Reading an antibody interface with TFB5

The target is TFB5, a subunit of the transcription and DNA repair factor IIH: MPKAVKGALLQCDPPQMAMVRKIDRETNNAYIIEEIDDHTCLVKENKVEEIKAKVKELMDAAMGVDDEDNDDKDSDLD

The starting antibody Fv is: VH: EVQLLESGGGVVQPGGSLRLSCAASGFTNDYLEMNWVRQAPGRGLEWVSAILGNGTFIYYADSVKGRFTISRDNSKNTLYLQMNSLRAEDTAVYYCAKGVLVTIGGNFELYIEYWGQGTLVTVSS VL: DIVMTQSPLSLPVTPGEPASISCRSSQSLQLIEGYSALDWYLQKPGQSPQLLIYLSSNRASGVPDRFSGSGSGTDFTLKISRVEAEDVGVYYCMQEWHYPLTFGQGTRLEIK

Backbone model:
Amino acid sequence: MPKAVKGALLQCDPPQMAMVRKIDRETNNAYIIEEIDDHTCLVKENKVEEIKAKVKELMDAAMGVDDEDNDDKDSDLD
Amino acid sequence: EVQLLESGGGVVQPGGSLRLSCAASGFTNDYLEMNWVRQAPGRGLEWVSAILGNGTFIYYADSVKGRFTISRDNSKNTLYLQMNSLRAEDTAVYYCAKGVLVTIGGNFELYIEYWGQGTLVTVSS
Amino acid sequence: DIVMTQSPLSLPVTPGEPASISCRSSQSLQLIEGYSALDWYLQKPGQSPQLLIYLSSNRASGVPDRFSGSGSGTDFTLKISRVEAEDVGVYYCMQEWHYPLTFGQGTRLEIK
């Protein structure tokens, strides 16, 4: 009988998701539990705010874009 | 034009310390990854440390963990390597190297494109 | 750590002849079809390393067409179709899959 996976859904646009995947690979899978689709992944519950902040910082550094947030929030898992 | 210029190398006794600097110029909107890479005399290249963003992630080779500290000052466009507890095997030319970010098939990837001229660190009795 | 193994370590070549250098990784570096986290560098005598090929097969700016990279997964090849005197130096592969970044041992190309 499978157990429910404890985590938080992170909703991202495709460039943000790409950065999440890159960070996860580089940190030897410190964040992602499962990729759900191109705009959603399940991340460790205690890491969700950390990964959101780090993605924003690295995206801003890499592209020199404004600090405009993506306001899409991840959904809690049941 | 991207330019990287290392300084701070020299001769030091075992157990001593040195601080390397890398002055960077020629880029403004792609300052994601900076690296130190070293090369012992007559030997191959060895990656030492990387810093991403303003310190968002910092990585070290196992051979230098606990002894070396990478940092950057973006207001001065300068990368640093503080080297403590130096050993004879740390003798090398130390290169500053900059990563470039590209998008490939909807993913971000880094590769090191720019290298400084290197600065020599000699650790000898 | 990902171990990178190059062969040959020494490569004497007659000018005008082709050269081929192999690099093998201890795990797959494949990102997507056609792209792997593997770069090639040339260090000419007395110089800093310079990028030749990034992401397995992409020539860096200013690199002549005689250089090409290929391979995927764990096996990669750098080819020089016609070696010129200016190609002398040590060639390194490097993986960028994850940290620590690791290099092959180097291949010293020399002109006979």

The site is mostly helical, spanning target Pro15 to Asn29 and Lys54 to Ala62, and mixes hydrophobic and charged side chains. Antibody residues are marked heavy or light and numbered sequentially along each chain. Every structure and binding verdict here comes from prediction, not measurement. Each mutant is built on and compared with the incumbent, the best design so far.

What happens with heavy p.Asn29Ser, heavy p.Gly53Ser and light p.Trp97Tyr? The heavy residues graze target Ala61, Gly64 and Leu58, while the tryptophan packs against target Arg25 and shares a backbone hydrogen bond with it. The mutant is expected to reduce affinity. It has no reliable modelled pose, so contacts cannot explain the loss.

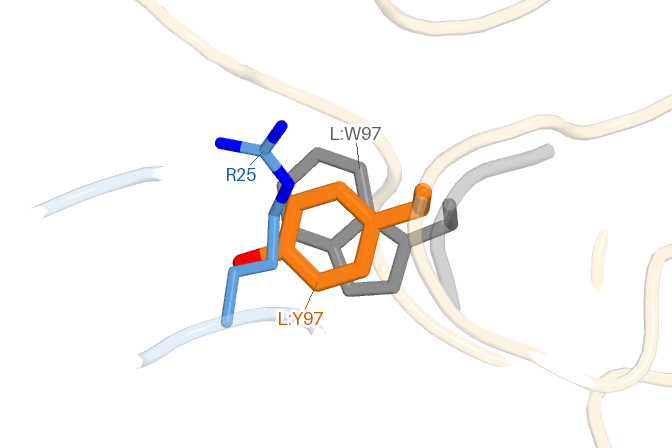
Light p.Trp97Tyr beside target Arg25, with the old side chain gray, the new one orange and the target blue. Dashes in these pictures mark polar contacts in a single prediction; the text counts only contacts that most of the models share.

How do heavy p.Phe57Leu, heavy p.Phe108Ile and light p.Leu31Asp fare? Heavy Phe57 rests on target Ile23, Thr27, Lys54 and Leu58, heavy Phe108 on target Ala18, Met19, Met59 and Met63, and the leucine brushes target Arg25. Affinity is expected to fall. No dependable pose emerges, though shrinking both rings plausibly sacrifices hydrophobic packing.

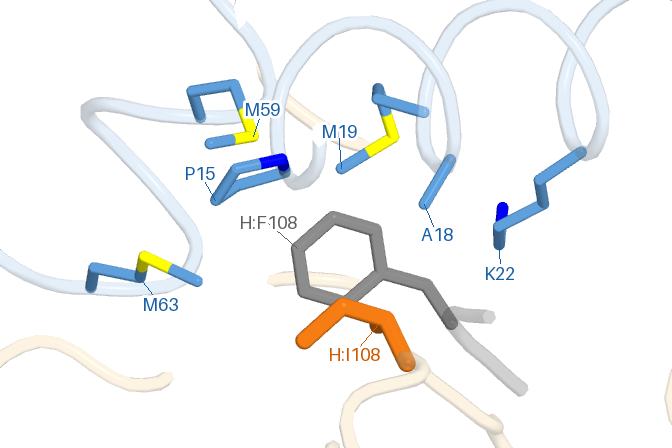
Heavy p.Phe108Ile, overlaid on the earlier pose, near target Ala18, Met19 and Met59.

What about heavy p.Asn29Gln, p.Asp30Gln and p.Tyr31Gln? All three CDR-H1 residues lie at the fringe of target Ala61. The glutamines are expected to reduce affinity. Their placement is uncertain, leaving the cause unclear.

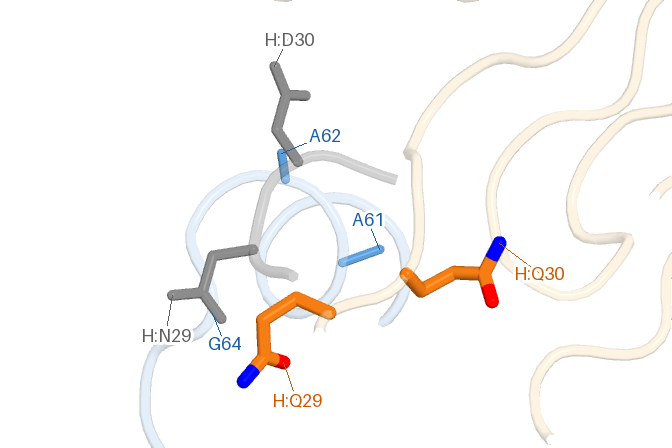
Heavy p.Asn29Gln and p.Asp30Gln, overlaid on the earlier pose, near target Ala61, Ala62 and Gly64.

What follows from heavy p.Tyr31Arg, p.Ile104Tyr and p.Gly105Arg? The tyrosine skims target Ala61; the CDR-H3 pair has no lasting contact. This mutant is expected to enhance affinity and becomes the incumbent. Heavy Arg31 forms a salt bridge with target Glu57, while the other two remain unengaged. Charge pairing may help, but the pose also shifts and trades hydrogen bonds elsewhere.

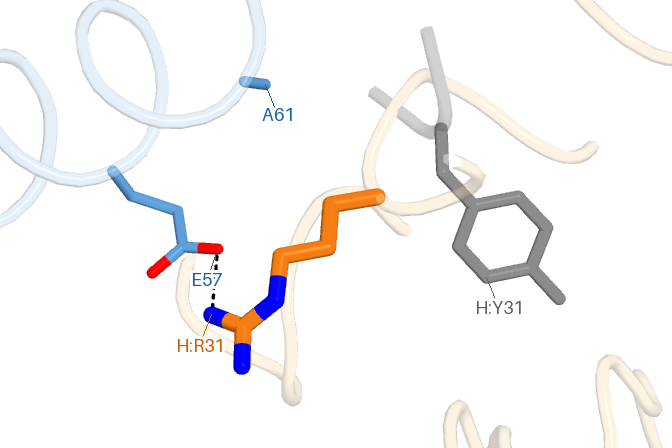
Heavy p.Tyr31Arg with target Glu57 and Ala61.

Where do heavy p.Leu110Asp, light p.Ala37Ile and light p.His98Arg lead? The leucine lies against target Lys22, the alanine has no steady partner, and the histidine meets target Glu26 and Asn28. Expected affinity rises, and all three carry forward. In a shifted pose, heavy Asp110 makes a salt bridge to target Lys22, light Arg98 hydrogen-bonds to target Asn28, and light Ile37 grazes target Arg25. Together these may outweigh the aspartate's closeness to the like-charged target Glu26.

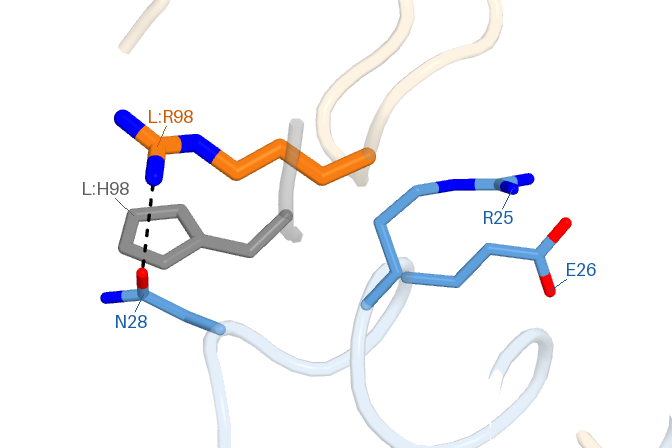
Light p.His98Arg with target Arg25, Glu26 and Asn28.

What does heavy p.Phe57Met do alone? This CDR-H2 ring now contacts target Ile23, Lys54 and Glu57. Affinity is expected to stay about the same, and the incumbent stands. Methionine lies on target Lys54 and Leu58 as the pose adjusts, suggesting that a flexible hydrophobic chain can substitute for the ring.

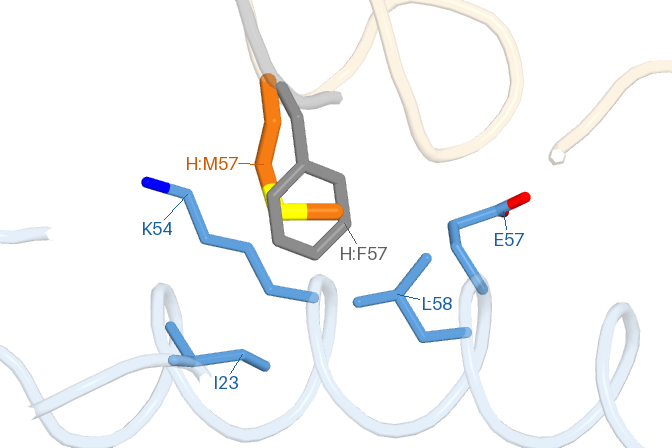
Heavy p.Phe57Met among target Ile23, Lys54, Glu57 and Leu58.

How about heavy p.Thr103Ile, light p.Leu31Phe and light p.Asn58Thr? The threonine shares a backbone hydrogen bond with target Glu68, the leucine brushes target Arg25, and the asparagine has no regular contact. The combination is expected to reduce affinity sharply. Without a trustworthy pose, the cause stays open.

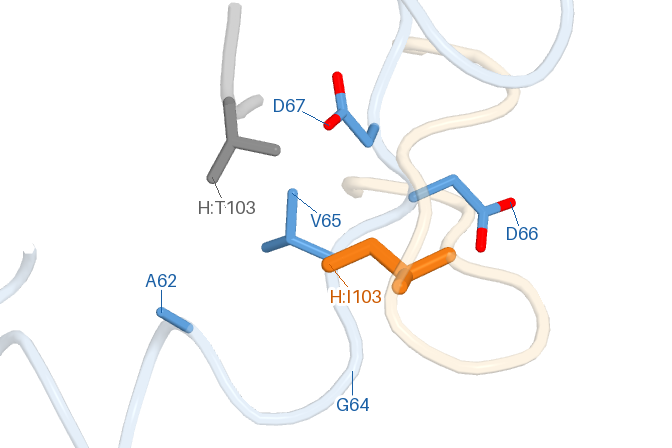
Heavy p.Thr103Ile, overlaid on the earlier pose, near target Ala62 and Gly64 to Asp67.

What comes of light p.Trp97Phe? This CDR-L3 tryptophan still holds target Arg25 through packing and a backbone hydrogen bond. The mutation is expected to enhance affinity and is kept. Phenylalanine preserves both contacts. The pose shifts, bringing heavy Phe57 onto target Leu58 and heavy Phe108 onto target Met59, so the smaller ring may let the whole Fv settle better.

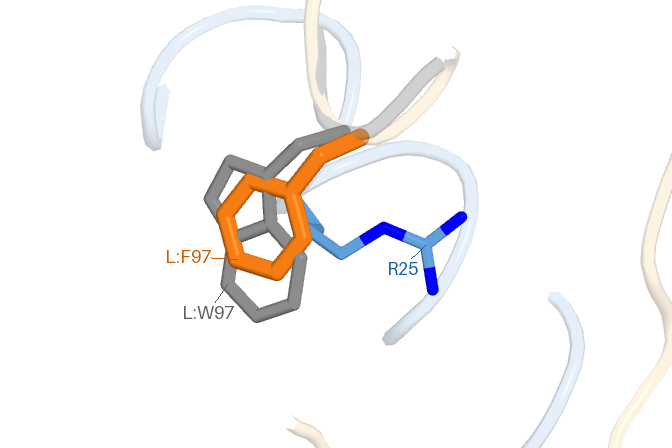
Light p.Trp97Phe against target Arg25.

What results from heavy p.Leu101Asp, light p.Leu31Trp and light p.Tyr99His? The heavy leucine covers target Ala62, the light one grazes target Arg25, and the tyrosine lies on target Glu26, their backbones hydrogen-bonded. A large drop in affinity is expected. The aspartate scarcely reaches Ala62, the tryptophan still only grazes Arg25, and the histidine loses the hydrogen bond. Heavy Phe108 also slides off target Pro15 and Ala18. Placing charge on a nonpolar surface may contribute.

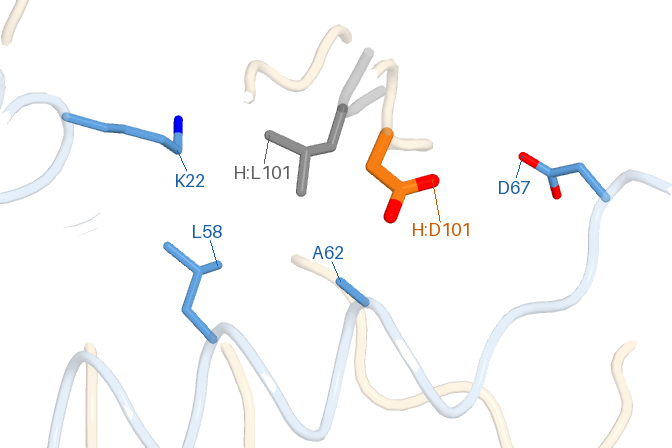
Heavy p.Leu101Asp with target Lys22, Leu58, Ala62 and Asp67.

How do heavy p.Asn29Ser, heavy p.Phe108His and light p.Phe97Tyr compare? The asparagine skims target Glu68, heavy Phe108 spans target Pro15, Ala18, Met19, Lys22, Met59 and Ala62, and light Phe97 holds target Arg25. This mutant is expected to reduce affinity greatly. Serine meets target Asp71, and tyrosine keeps the Arg25 contacts. Histidine hydrogen-bonds to the Pro15 backbone but packs against only Ala18 and Met19. Lost hydrophobic coverage is a likely cause, though untested alone.

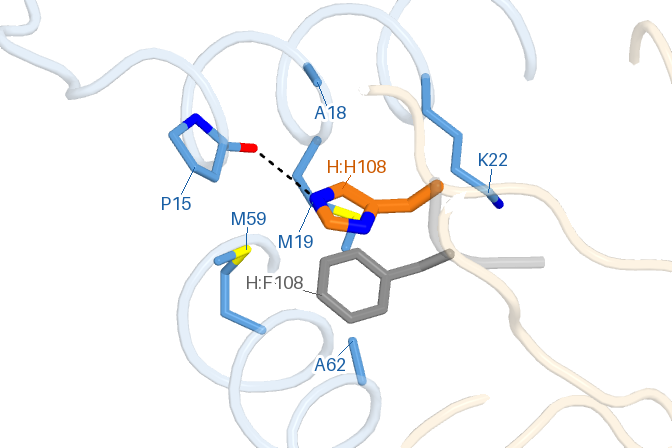
Heavy p.Phe108His among target Pro15, Ala18, Met19, Lys22, Met59 and Ala62.

What about heavy p.Gly53Gln, heavy p.Phe57Tyr and light p.Phe97Leu? The glycine just reaches target Glu57, the heavy ring sits on target Ile23, Lys54, Glu57 and Leu58, and the light ring on target Arg25. Expected affinity falls steeply. No credible pose is found; crowding in CDR-H2 and losing the ring against Arg25 are both possible causes.

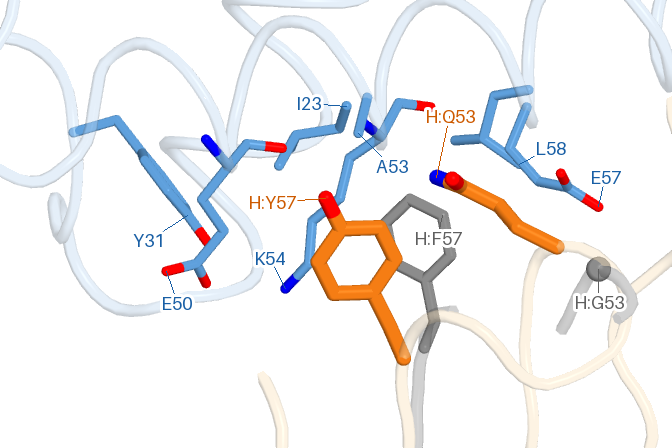
Heavy p.Phe57Tyr and p.Gly53Gln, overlaid on the earlier pose, near target Ile23, Lys54, Glu57 and Leu58.

What happens with heavy p.Arg31Met, heavy p.Asn107Gln and light p.Leu31Ile? The arginine forms salt bridges with target Glu57 and Asp67; the others lightly touch target Ala18 and Arg25, respectively. The set is expected to reduce affinity. Methionine finds no steady partner, glutamine hydrogen-bonds to target Arg21, and isoleucine stays marginal. The lost salt bridges probably outweigh the gains.

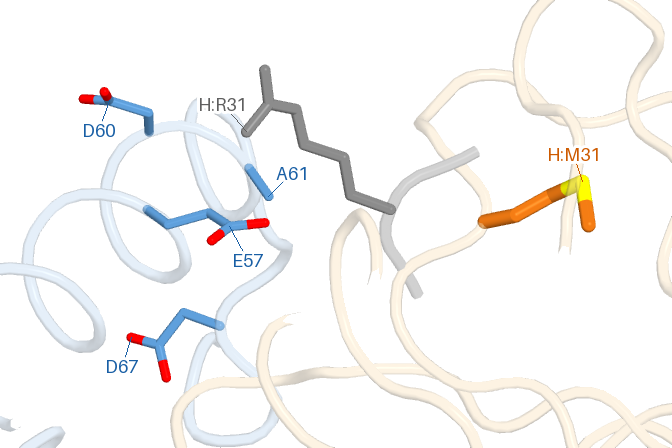
Heavy p.Arg31Met with target Glu57, Asp60, Ala61 and Asp67.

And light p.Leu31Gln by itself? This CDR-L1 leucine sits at the edge of target Arg25. Affinity is expected to hold roughly level, so leucine stays. Glutamine hydrogen-bonds to Arg25, but perhaps merely replaces bonds to water.

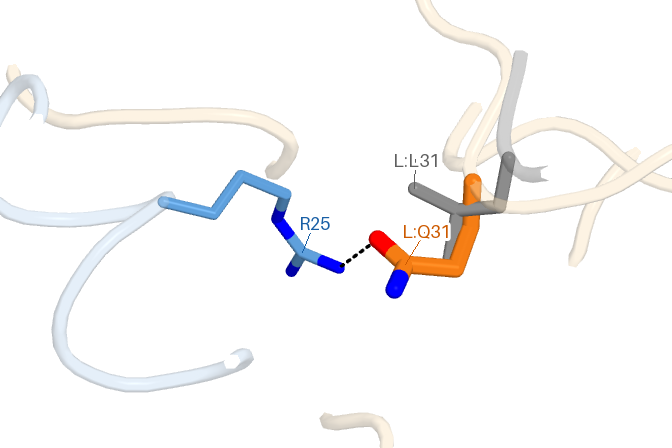
Light p.Leu31Gln beside target Arg25.

What do heavy p.Asn54Arg, heavy p.Thr103Arg and light p.Ile32Pro bring? The asparagine has a backbone hydrogen bond with target Glu57, and the others currently lack stable contacts. The trio is expected to enhance affinity and forms the new incumbent. Heavy Arg54 only grazes Glu57, heavy Arg103 lies against target Pro15, and the proline stays clear. Heavy Arg31 and Leu101 gain packing on target Asp60 and Ala61, respectively. Broader coverage may explain the gain, but no single mutation can claim it.

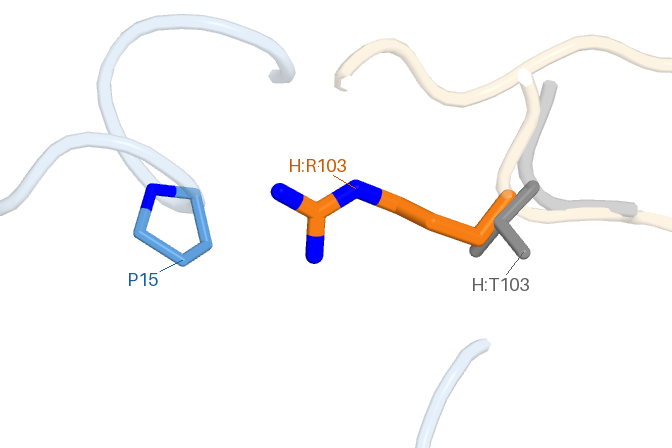
Heavy p.Thr103Arg with target Pro15.

What does heavy p.Val102Ile change? This CDR-H3 valine has no persistent target contact. The mutation is expected to reduce affinity. Isoleucine reaches target Glu68, and heavy Arg103 meets target Asp67; these added contacts do not explain the decline.

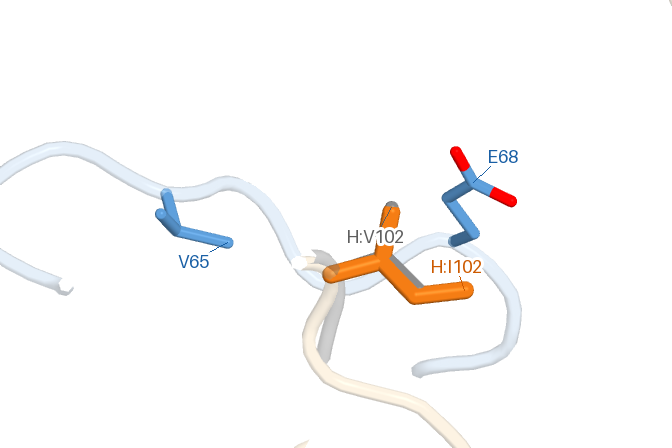
Heavy p.Val102Ile near target Val65 and Glu68.

The best design overall is the incumbent that gained heavy Arg54, heavy Arg103 and light Pro32. Its interface is confidently modelled, and its expected affinity is far above that of the start: VH: EVQLLESGGGVVQPGGSLRLSCAASGFTNDRLEMNWVRQAPGRGLEWVSAILGRGTFIYYADSVKGRFTISRDNSKNTLYLQMNSLRAEDTAVYYCAKGVLVRYRGNFEDYIEYWGQGTLVTVSS VL: DIVMTQSPLSLPVTPGEPASISCRSSQSLQLPEGYSILDWYLQKPGQSPQLLIYLSSNRASGVPDRFSGSGSGTDFTLKISRVEAEDVGVYYCMQEFRYPLTFGQGTRLEIK

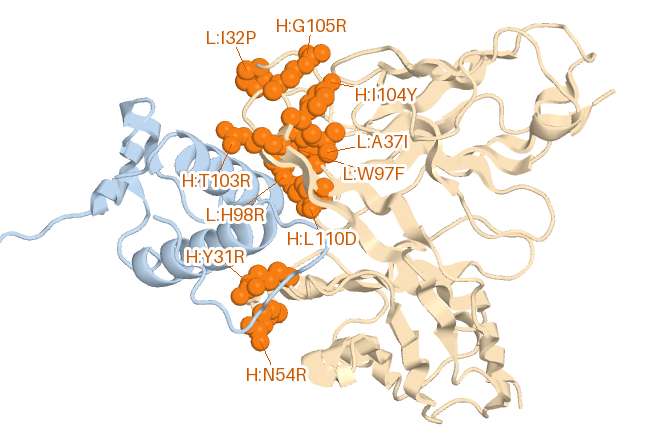
The final complex, with the target pale blue, the antibody pale orange and changed side chains as orange spheres.

For this target, the predictions favor hydrophobic packing bordered by matched charges. Heavy Phe108 covers target Pro15, Ala18, Met19, Met59 and Ala62. Heavy position 57 suits phenylalanine or methionine near target Lys54 and Leu58, and heavy Leu101 covers target Ala61 and Ala62. Around them, heavy Arg31 pairs with target Glu57, heavy Glu109 with target Arg25, and heavy Asp110 with target Lys22. Light Phe97, Arg98 and Tyr99 hold target Arg25, Glu26 and Asn28 through packing and backbone hydrogen bonds, with phenylalanine over tryptophan at 97 the one gain isolated.

The predictions disfavor isoleucine at heavy 102. On weaker evidence from combined mutations, they also discourage smaller or polar residues at heavy 108, aspartate at heavy 101, and removing the positive charge at heavy 31. An extra contact at the rim does not by itself raise predicted affinity.